# A nanobody against the terminal tyrosine of a DUF6876 protein

The target's chain ends in a tyrosine, and the starting nanobody gathers CDR1 and CDR2 around it. Beside it lie strands bearing hydrophobic side chains and a loop from near the N-terminus, both reached by CDR3. The target is a DUF6876 domain-containing protein from Betaproteobacteria, possibly a single domain of it. All structures and effects on binding described here are computed, not measured.

Target sequence: MTNKASLEIESALRQFTGTEHYYRTNGNLVVTDGVKFLADEAKCYWLLDLYASHLIGVHGEQESFTVLKLTRVGAGAKVVIEDGNGNQLAQQHIEYTDFPLASVTLYGVWDGSMWIVMLTSEY

Starting nanobody: QLQLVESGGGLVQAGGSMRLSCAASGSISVFWMGWHRQAPGKQRELVAAIRGEIINYDDSVKGRFTISRDNTKNTVYLQMNSLKVEDTAVYYCARSVTRSFPPAYWGQGTQVTVSS

Predicted complex (target, then binder):
């Protein structure tokens, strides 16, 4: 099934090449314009909460760059969180989701006080 | 809290060269580090930015200015050659997590004055 909404989201995501604002989330993350757009349009604030929950155990002064990769698998998804060198920090399987994109990659960067989550195109 | 301290500004004759330094009190390695400038009566503008091996320059300084960094010293440099009177400004160091600004952290600035 071709999802017109997902194609529109993917097209719009490519337009985010930096950010003008930072937005606080309920999960103690700060997000960029592109991530806020993604969270709103894909209804994926749960993904930001998931990222936040795994980042609690990461000491940002020691591990200041992380990568979240979501890949749809059947009716669900696999989420992997890595450091900047490709080492896995966490993994979570999601049994069911209506997340509209086949995959997404986010970066999380520790700024000295908070995790900032952004699209790869905004980094 | 992260501190950024610029140094190296001053008075220079047109055609001359000057090197600015920005010392950070913390790591710069995964961040965009940038130089901005603000001439009197003008808005602050990006001059050059660096993240890892990726470097961007404003068109007005390409070929004349070179940004570089030393991660072991947490220091960013701006080598300015072939200076013009139009380069006169306060130069600010900044650190950002994203490709674009506004940066979250700014230095206090260093004056560069180019005389004819």
């Amino acid at each position: 099934m071709t999802n017109k909404a997902s194609l529109e989201i993917e097209s719009a995501l490519r337009q985010f090449t930096g950010t003008e604002h930072y937005y606080r989330t309920n999960g103690n993350l700060v997000v960029t314009d592109g991530v806020k757009f993604l969270a709103d349009e894909a209804k994926c604030y749960w993904l930001l909460d998931l990222y936040a929950s795994h980042l609690i155990g990461v000491h940002g002064e020691q591990e200041s760059f992380t990568v979240l990769k979501l890949t749809r698998v059947g009716a669900g998804a696999k989420v992997v969180i890595e450091d900047g060198n490709g080492n896995q920090l966490a993994q979570q399987h999601i049994e069911y989701t209506d997340f509209p994109l086949a995959s997404v990659t986010l970066y999380g960067v520790w700024d000295g006080s908070m995790w900032i989550v952004m699209l790869t195109s905004e980094y | 809290q992260l501190q950024l301290v610029e140094s190296g500004g001053g008075l220079v004759q047109a055609g001359g060269s000057m090197r600015l330094s920005c010392a950070a009190s913390g790591s710069i390695s995964v961040f965009w580090m940038g130089w901005h400038r603000q001439a009197p009566g003008k808005q602050r503008e990006l001059v050059a930015a660096i993240r890892g091996e990726i470097i961007n320059y404003d068109d007005s300084v390409k070929g004349r200015f070179t940004i570089s960094r030393d991660n072991t010293k947490n220091t960013v440099y701006l080598q300015m050659n072939s200076l013009k009177v139009e380069d006169t400004a306060v130069y600010y160091c900044a650190r950002s997590v994203t490709r674009s600004f506004p940066p979250a952290y700014w230095g206090q600035g260093t004056q560069v004055t180019v005389s004819s």

Numbering is sequential along each chain and follows no antibody scheme. The target's terminal tyrosine is Tyr123, its hydrophobic patch comprises Val109, Ile116 and Met118, and the loop segment runs from Thr17 to Tyr22. Each design makes one change to the parent sequence, meaning the best nanobody so far, and is compared with it.

## The edge of the patch and the CDR1 aromatics

The first design is Thr98→Arg. This CDR3 threonine rests against the target's Thr19, Tyr22 and Met118 and hydrogen-bonds to Tyr22. Predicted affinity decreases sharply, and the nanobody can no longer be placed reliably. A long, charged side chain probably cannot fit where the small threonine sits between loop and patch.

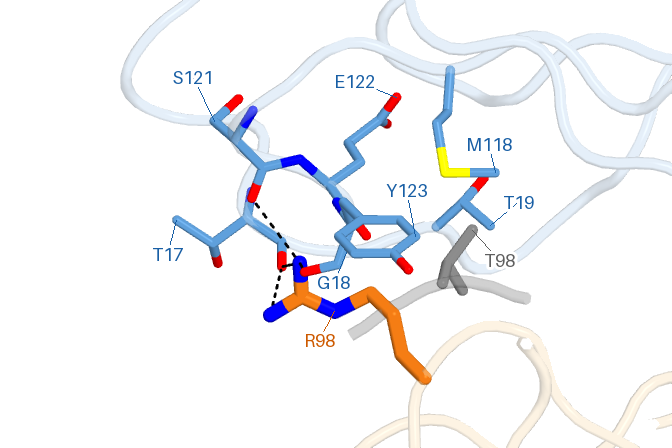
Thr98→Arg, with the old side chain in gray, the new one in orange and target residues, including Thr19, Met118 and Glu122, in blue. Dashes in these pictures mark polar contacts in a single prediction; some don't hold up in repeat predictions, and the text doesn't count them.

In CDR1, Trp32→Gln replaces an indole that lies against the target's Tyr123. The result is a large decrease in predicted affinity. No dependable binding orientation emerges, which suggests that a flexible amide is a poor substitute for a broad aromatic surface here.

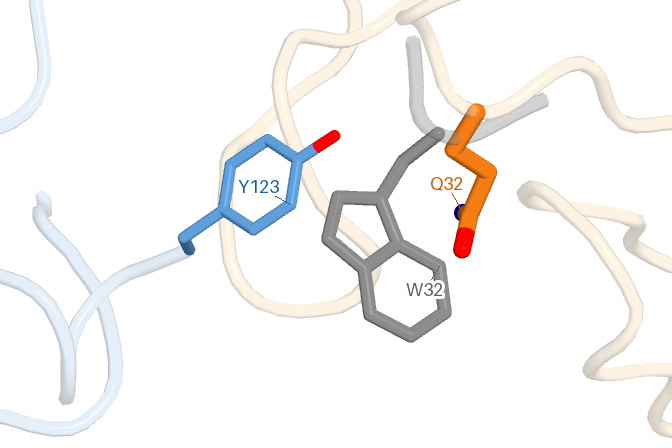
Trp32→Gln beside the target's Tyr123.

Next door, Phe31→Tyr adds a hydroxyl to a ring that contacts the target's Val109 and Asp111. Predicted affinity increases, and Tyr31 enters the parent sequence. The ring keeps Val109 and trades the Asp111 contact for a hydrogen bond to the backbone of target Trp110, the likely source of the gain.

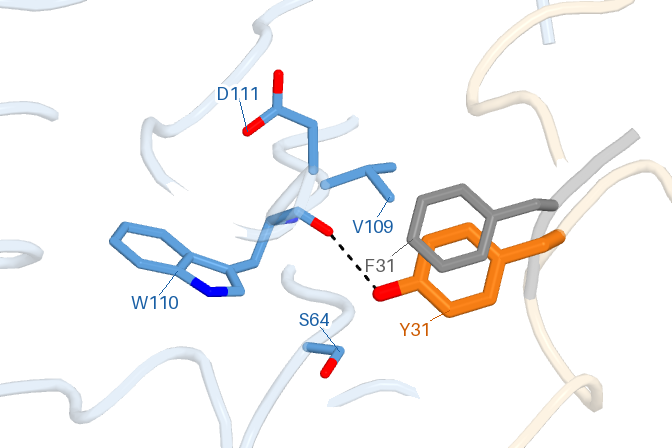
Phe31→Tyr with the target's Val109, Trp110 and Asp111.

Tyr31→Gln then exchanges that tyrosine, with its contacts to Val109 and Trp110, for an amide. Predicted affinity decreases steeply, and the modelled complex becomes uncertain. Glutamine can also hydrogen-bond, so the ring itself seems necessary, both to cover Val109 and to hold the polar group in position.

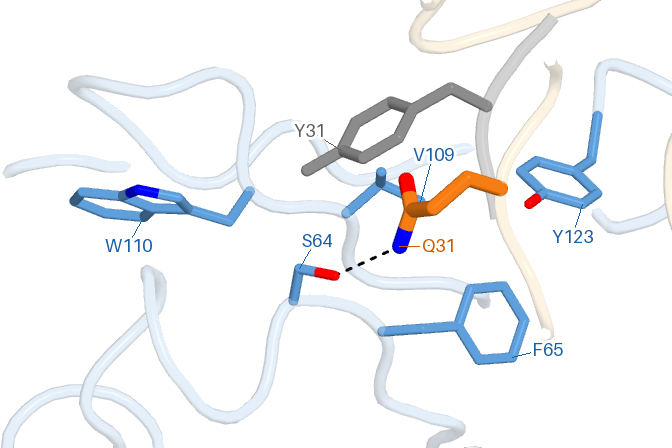
Tyr31→Gln near the target's Phe65, Val109 and Trp110.

## Around the target's Tyr123

The CDR2 change Arg51→Phe alters another side chain that leans on the target's Tyr123. Here predicted affinity decreases greatly. Yet the phenylalanine still touches Tyr123, and the binder's Tyr31 gains packing against target Trp110, so the contacts do not explain the loss. One possibility is that arginine's charge complements the carboxylate at the end of the target chain.

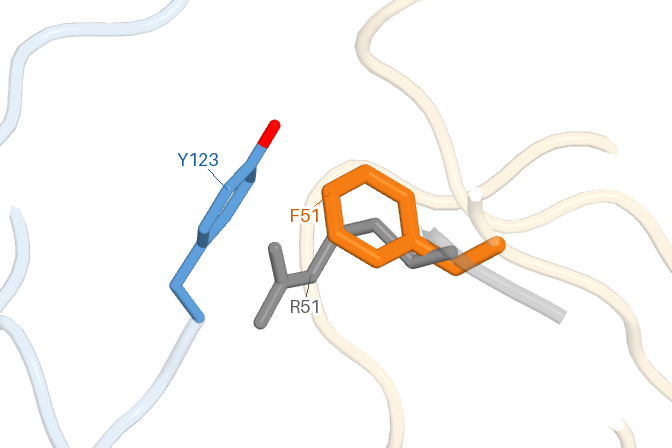
Arg51→Phe next to the target's Tyr123.

In the parent sequence, Val30 touches the target's Phe65 and hydrogen-bonds through its backbone to Tyr123. With Val30→Met, predicted affinity is essentially unchanged, so valine stays. Methionine preserves both interactions, while the binder's Arg51 gains a hydrogen bond to the Tyr123 backbone and its Pro102 meets target Glu20. Valine apparently already supplies the hydrophobic surface that Phe65 can use.

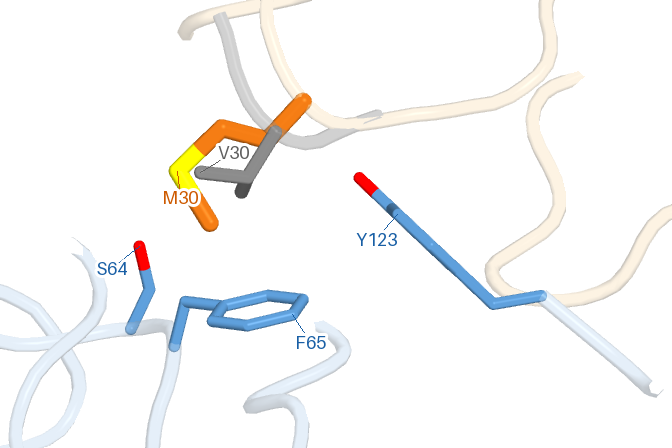
Val30→Met with the target's Ser64, Phe65 and Tyr123.

## CDR3 between the patch and the target's Tyr22

Val97→Leu lengthens a side chain nestled among the target's Val109, Asp111, Ile116 and Met118. Predicted affinity decreases sharply, leaving no well-defined complex. Leucine is hydrophobic too, so the likely problem is shape: the patch seems to fit a compact, β-branched residue closely.

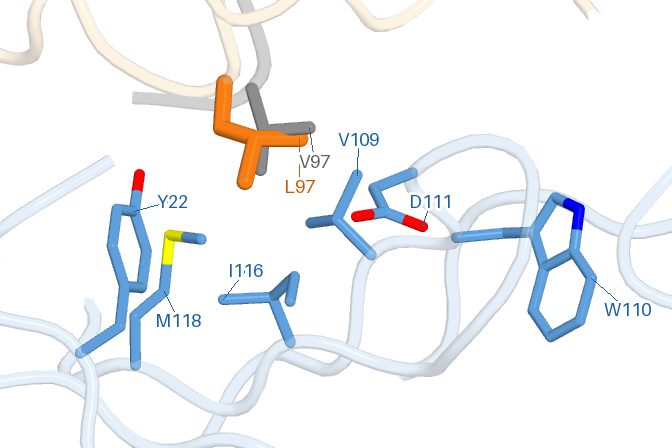
Val97→Leu among the target's Val109, Asp111, Ile116 and Met118.

Phe101→Lys replaces a ring that only grazes the target's Thr19, Glu20 and Tyr22. Predicted affinity decreases. The lysine actually engages the loop more, lying against Thr19 and Tyr22 and hydrogen-bonding to the Glu20 backbone. Those contacts do not account for the result, though desolvating and ordering a lysine may cost more than they return.

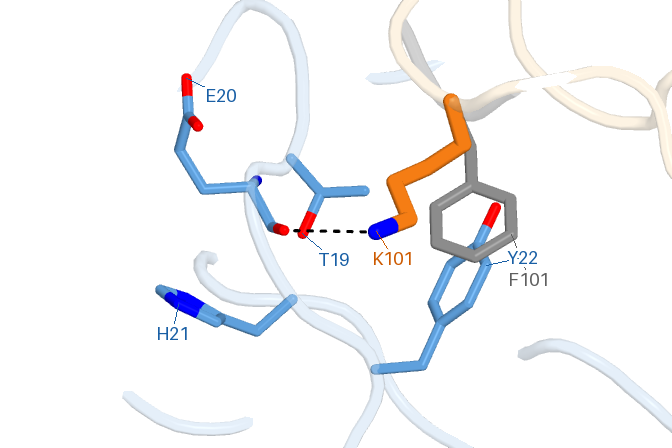
Phe101→Lys along the target loop from Thr19 to Tyr22.

Pro102→Tyr changes a residue with no lasting contact to the target. This brings an increase in predicted affinity and is carried forward. Tyr102 lies against the target's Tyr22 and hydrogen-bonds to it through its own backbone. The binder's Pro103 now reaches Tyr22 too, although its Ser100 loses a hydrogen bond to the target's Thr19 backbone. The added ring and a freer backbone may both help CDR3 settle against the loop.

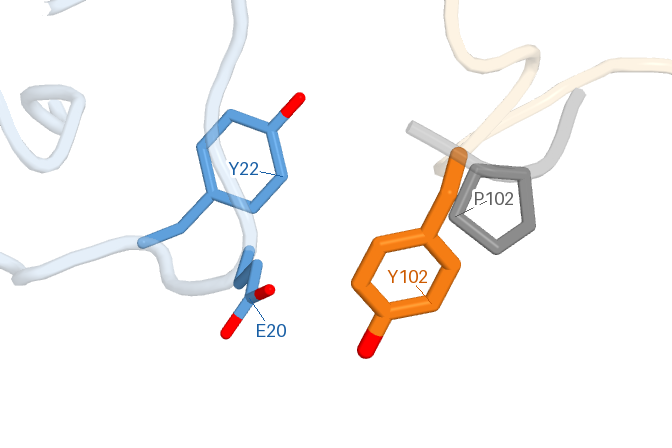
Pro102→Tyr with the target's Glu20 and Tyr22.

Pro103→Leu replaces the neighbouring proline, newly in contact with target Tyr22. A large decrease in predicted affinity follows. With no trustworthy placement of the nanobody, the cause is unclear; a bulky, branched hydrophobe may be hard to accommodate here.

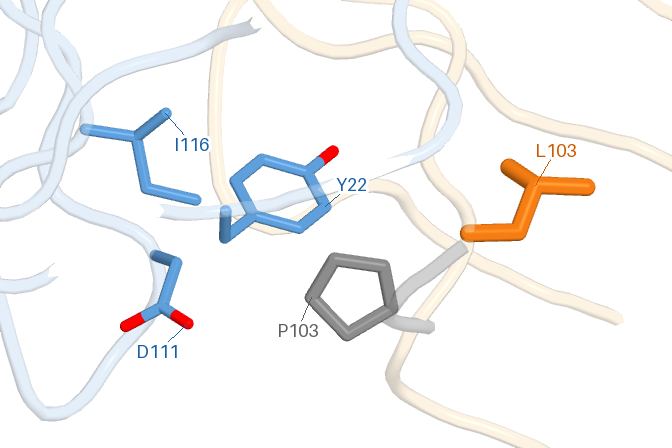
Pro103→Leu, overlaid on the parent's pose, with the target's Tyr22, Asp111 and Ile116.

Ser100, which now only brushes the target's Thr19, is the site of Ser100→Asn. Predicted affinity holds about level, and serine is retained. Asparagine contacts target Gly18 and hydrogen-bonds to the Thr19 backbone. Elsewhere the binder's Trp32 regains Tyr123 and its Arg99 regains Thr17 and a backbone bond with Glu122, but its Tyr102 loses packing against Tyr22. The gains and the loss may roughly cancel.

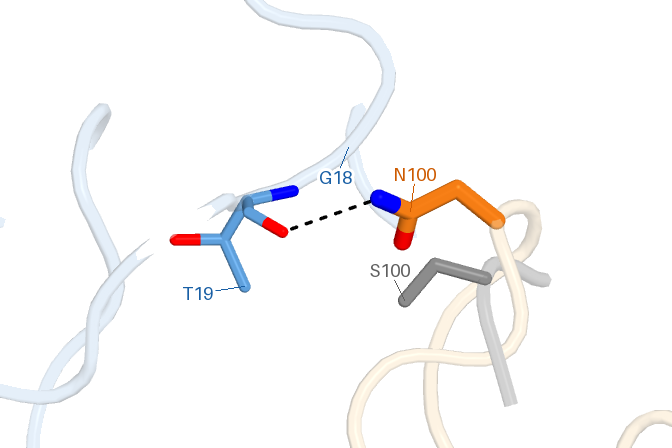
Ser100→Asn beside the target's Gly18 and Thr19.

## The strands and the C-terminal backbone

Back in CDR1, Val30→Ser puts a small polar residue where valine contacts the target's Phe65 and bonds to Tyr123. Predicted affinity decreases markedly. The backbone hydrogen bond survives and the binder's Tyr102 picks up target Glu20, but the Phe65 contact is gone. Since methionine keeps that contact and is tolerated, hydrophobic cover of Phe65 appears to be what matters.

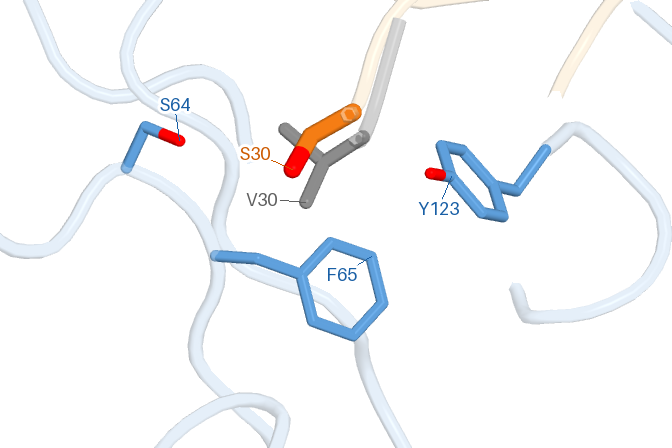
Val30→Ser with the target's Ser64, Phe65 and Tyr123.

Val97→Trp brings an indole to the position surrounded by the target's Val109, Asp111, Ile116 and Met118. Predicted affinity decreases by a wide margin, and the binding geometry is unresolved. Together with the leucine design, this points to a site with little room beyond a valine.

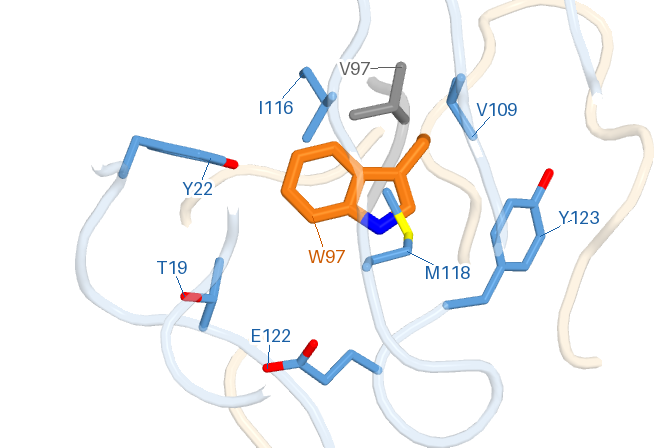
Val97→Trp amid the target's Tyr22, Val109, Ile116 and Met118.

Arg99→Tyr replaces an arginine that, in the current parent sequence, hydrogen-bonds to the backbone of target Tyr123. Predicted affinity decreases heavily, with no convincing arrangement of the two proteins. As at binder position 51, an aromatic ring may be unable to stand in for a positive hydrogen-bond donor near the target's acidic C-terminus.

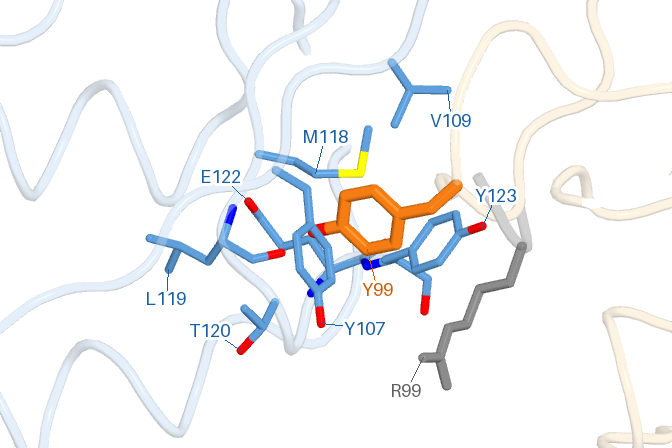
Arg99→Tyr, overlaid on the parent's pose, near the target's Met118, Glu122 and Tyr123.

At the base of CDR3, Arg95→Asn shortens a side chain that hydrogen-bonds to the backbone of target Asp111. The decrease in predicted affinity is large, and the nanobody's position becomes doubtful. Asparagine probably cannot reach that backbone, and it offers no charge to complement the aspartate.

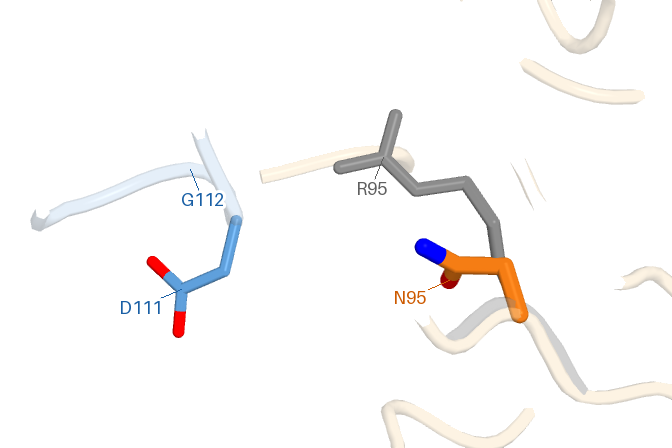
Arg95→Asn, overlaid on the parent's pose, with the target's Asp111 and Gly112.

## The rim of the interface

Pro103→Glu puts an acidic side chain in place of the proline resting on target Tyr22. Predicted affinity increases, and the parent sequence takes on Glu103. Glutamate keeps the Tyr22 contact, while the binder's Tyr102 loses its backbone bond there. The binder's Trp32 returns to Tyr123, and its Arg99 recovers Thr17 and the backbone pairing with Glu122. Given the leucine result, simply removing proline is not enough; a flexible, polar replacement may let the rest of the interface seat better.

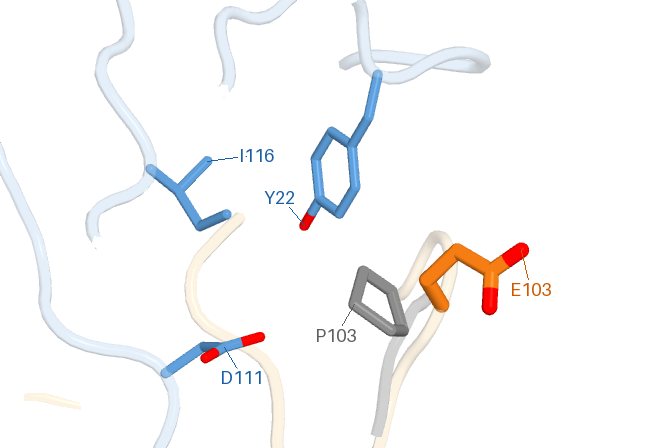
Pro103→Glu with the target's Tyr22, Asp111 and Ile116.

Ala104→Pro concerns a residue that makes no consistent contact with the target. Predicted affinity increases, so the proline is kept. It has no steady partner either, but the binder's Arg99 now also lies against target Glu122, and its Glu103 leaves Tyr22. The effect is presumably indirect, perhaps a stiffening of CDR3 in a favorable conformation.

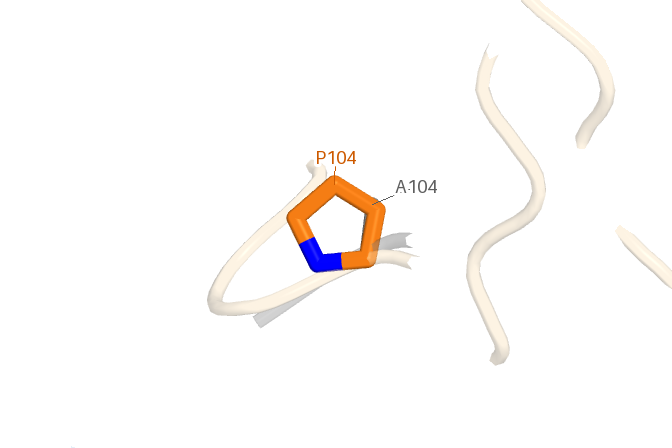
Ala104→Pro, with no target residue close enough to be drawn.

Val30→Trp enlarges the CDR1 residue that touches target Phe65 and bonds through its backbone to Tyr123. Predicted affinity hardly moves, and valine remains. Tryptophan keeps both interactions and extends to the target's Gly84. The position seems open enough to accept bulk, with little to gain once Phe65 is covered.

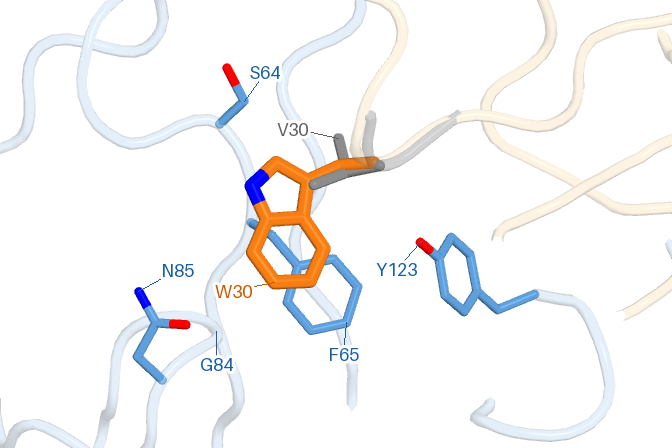
Val30→Trp near the target's Phe65, Gly84 and Tyr123.

## The whole interface

The best design overall is Phe31→Tyr + Pro102→Tyr + Pro103→Glu + Ala104→Pro. Its predicted affinity is far higher than that of the starting nanobody, and its interface is modelled with confidence.

Final nanobody: QLQLVESGGGLVQAGGSMRLSCAASGSISVYWMGWHRQAPGKQRELVAAIRGEIINYDDSVKGRFTISRDNTKNTVYLQMNSLKVEDTAVYYCARSVTRSFYEPYWGQGTQVTVSS

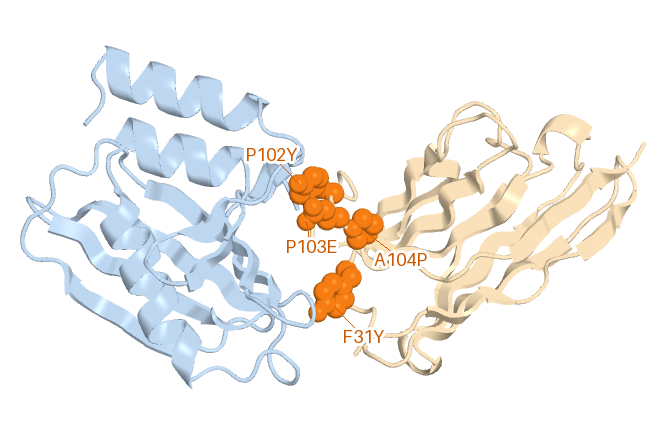
The final complex, with the target in pale blue, the nanobody in pale orange and the side chains that differ from the start as orange spheres.

Over the target's strands, the predictions favor a compact valine at binder position 97 and a small threonine at 98. Position 31 does best with tyrosine, whose ring covers target Val109 while it bonds to the Trp110 backbone. Position 30 needs a hydrophobic side chain against target Phe65, with valine, methionine and tryptophan serving about equally.

Around the target's Glu122 and Tyr123, they favor the binder's aromatic Trp32 and its arginines at 51 and 99. The binder's Arg95 holds the backbone of target Asp111, joined in the final model by its Tyr105, which is untested. Along the target's loop, the preferred binder residues are serine or asparagine at 100, phenylalanine at 101 and a tyrosine at 102 that spans Thr19 to Tyr22. Glutamate at 103 and proline at 104 seem to support these from outside the contact surface.

The changes to avoid, on these predictions, are larger residues at 97 or 98, loss of the rings at 31 or 32, replacement of the interface arginines with neutral residues, serine at 30, lysine at 101 and leucine at 103. Extra contacts alone are a poor guide, since several designs add them with no increase in predicted affinity.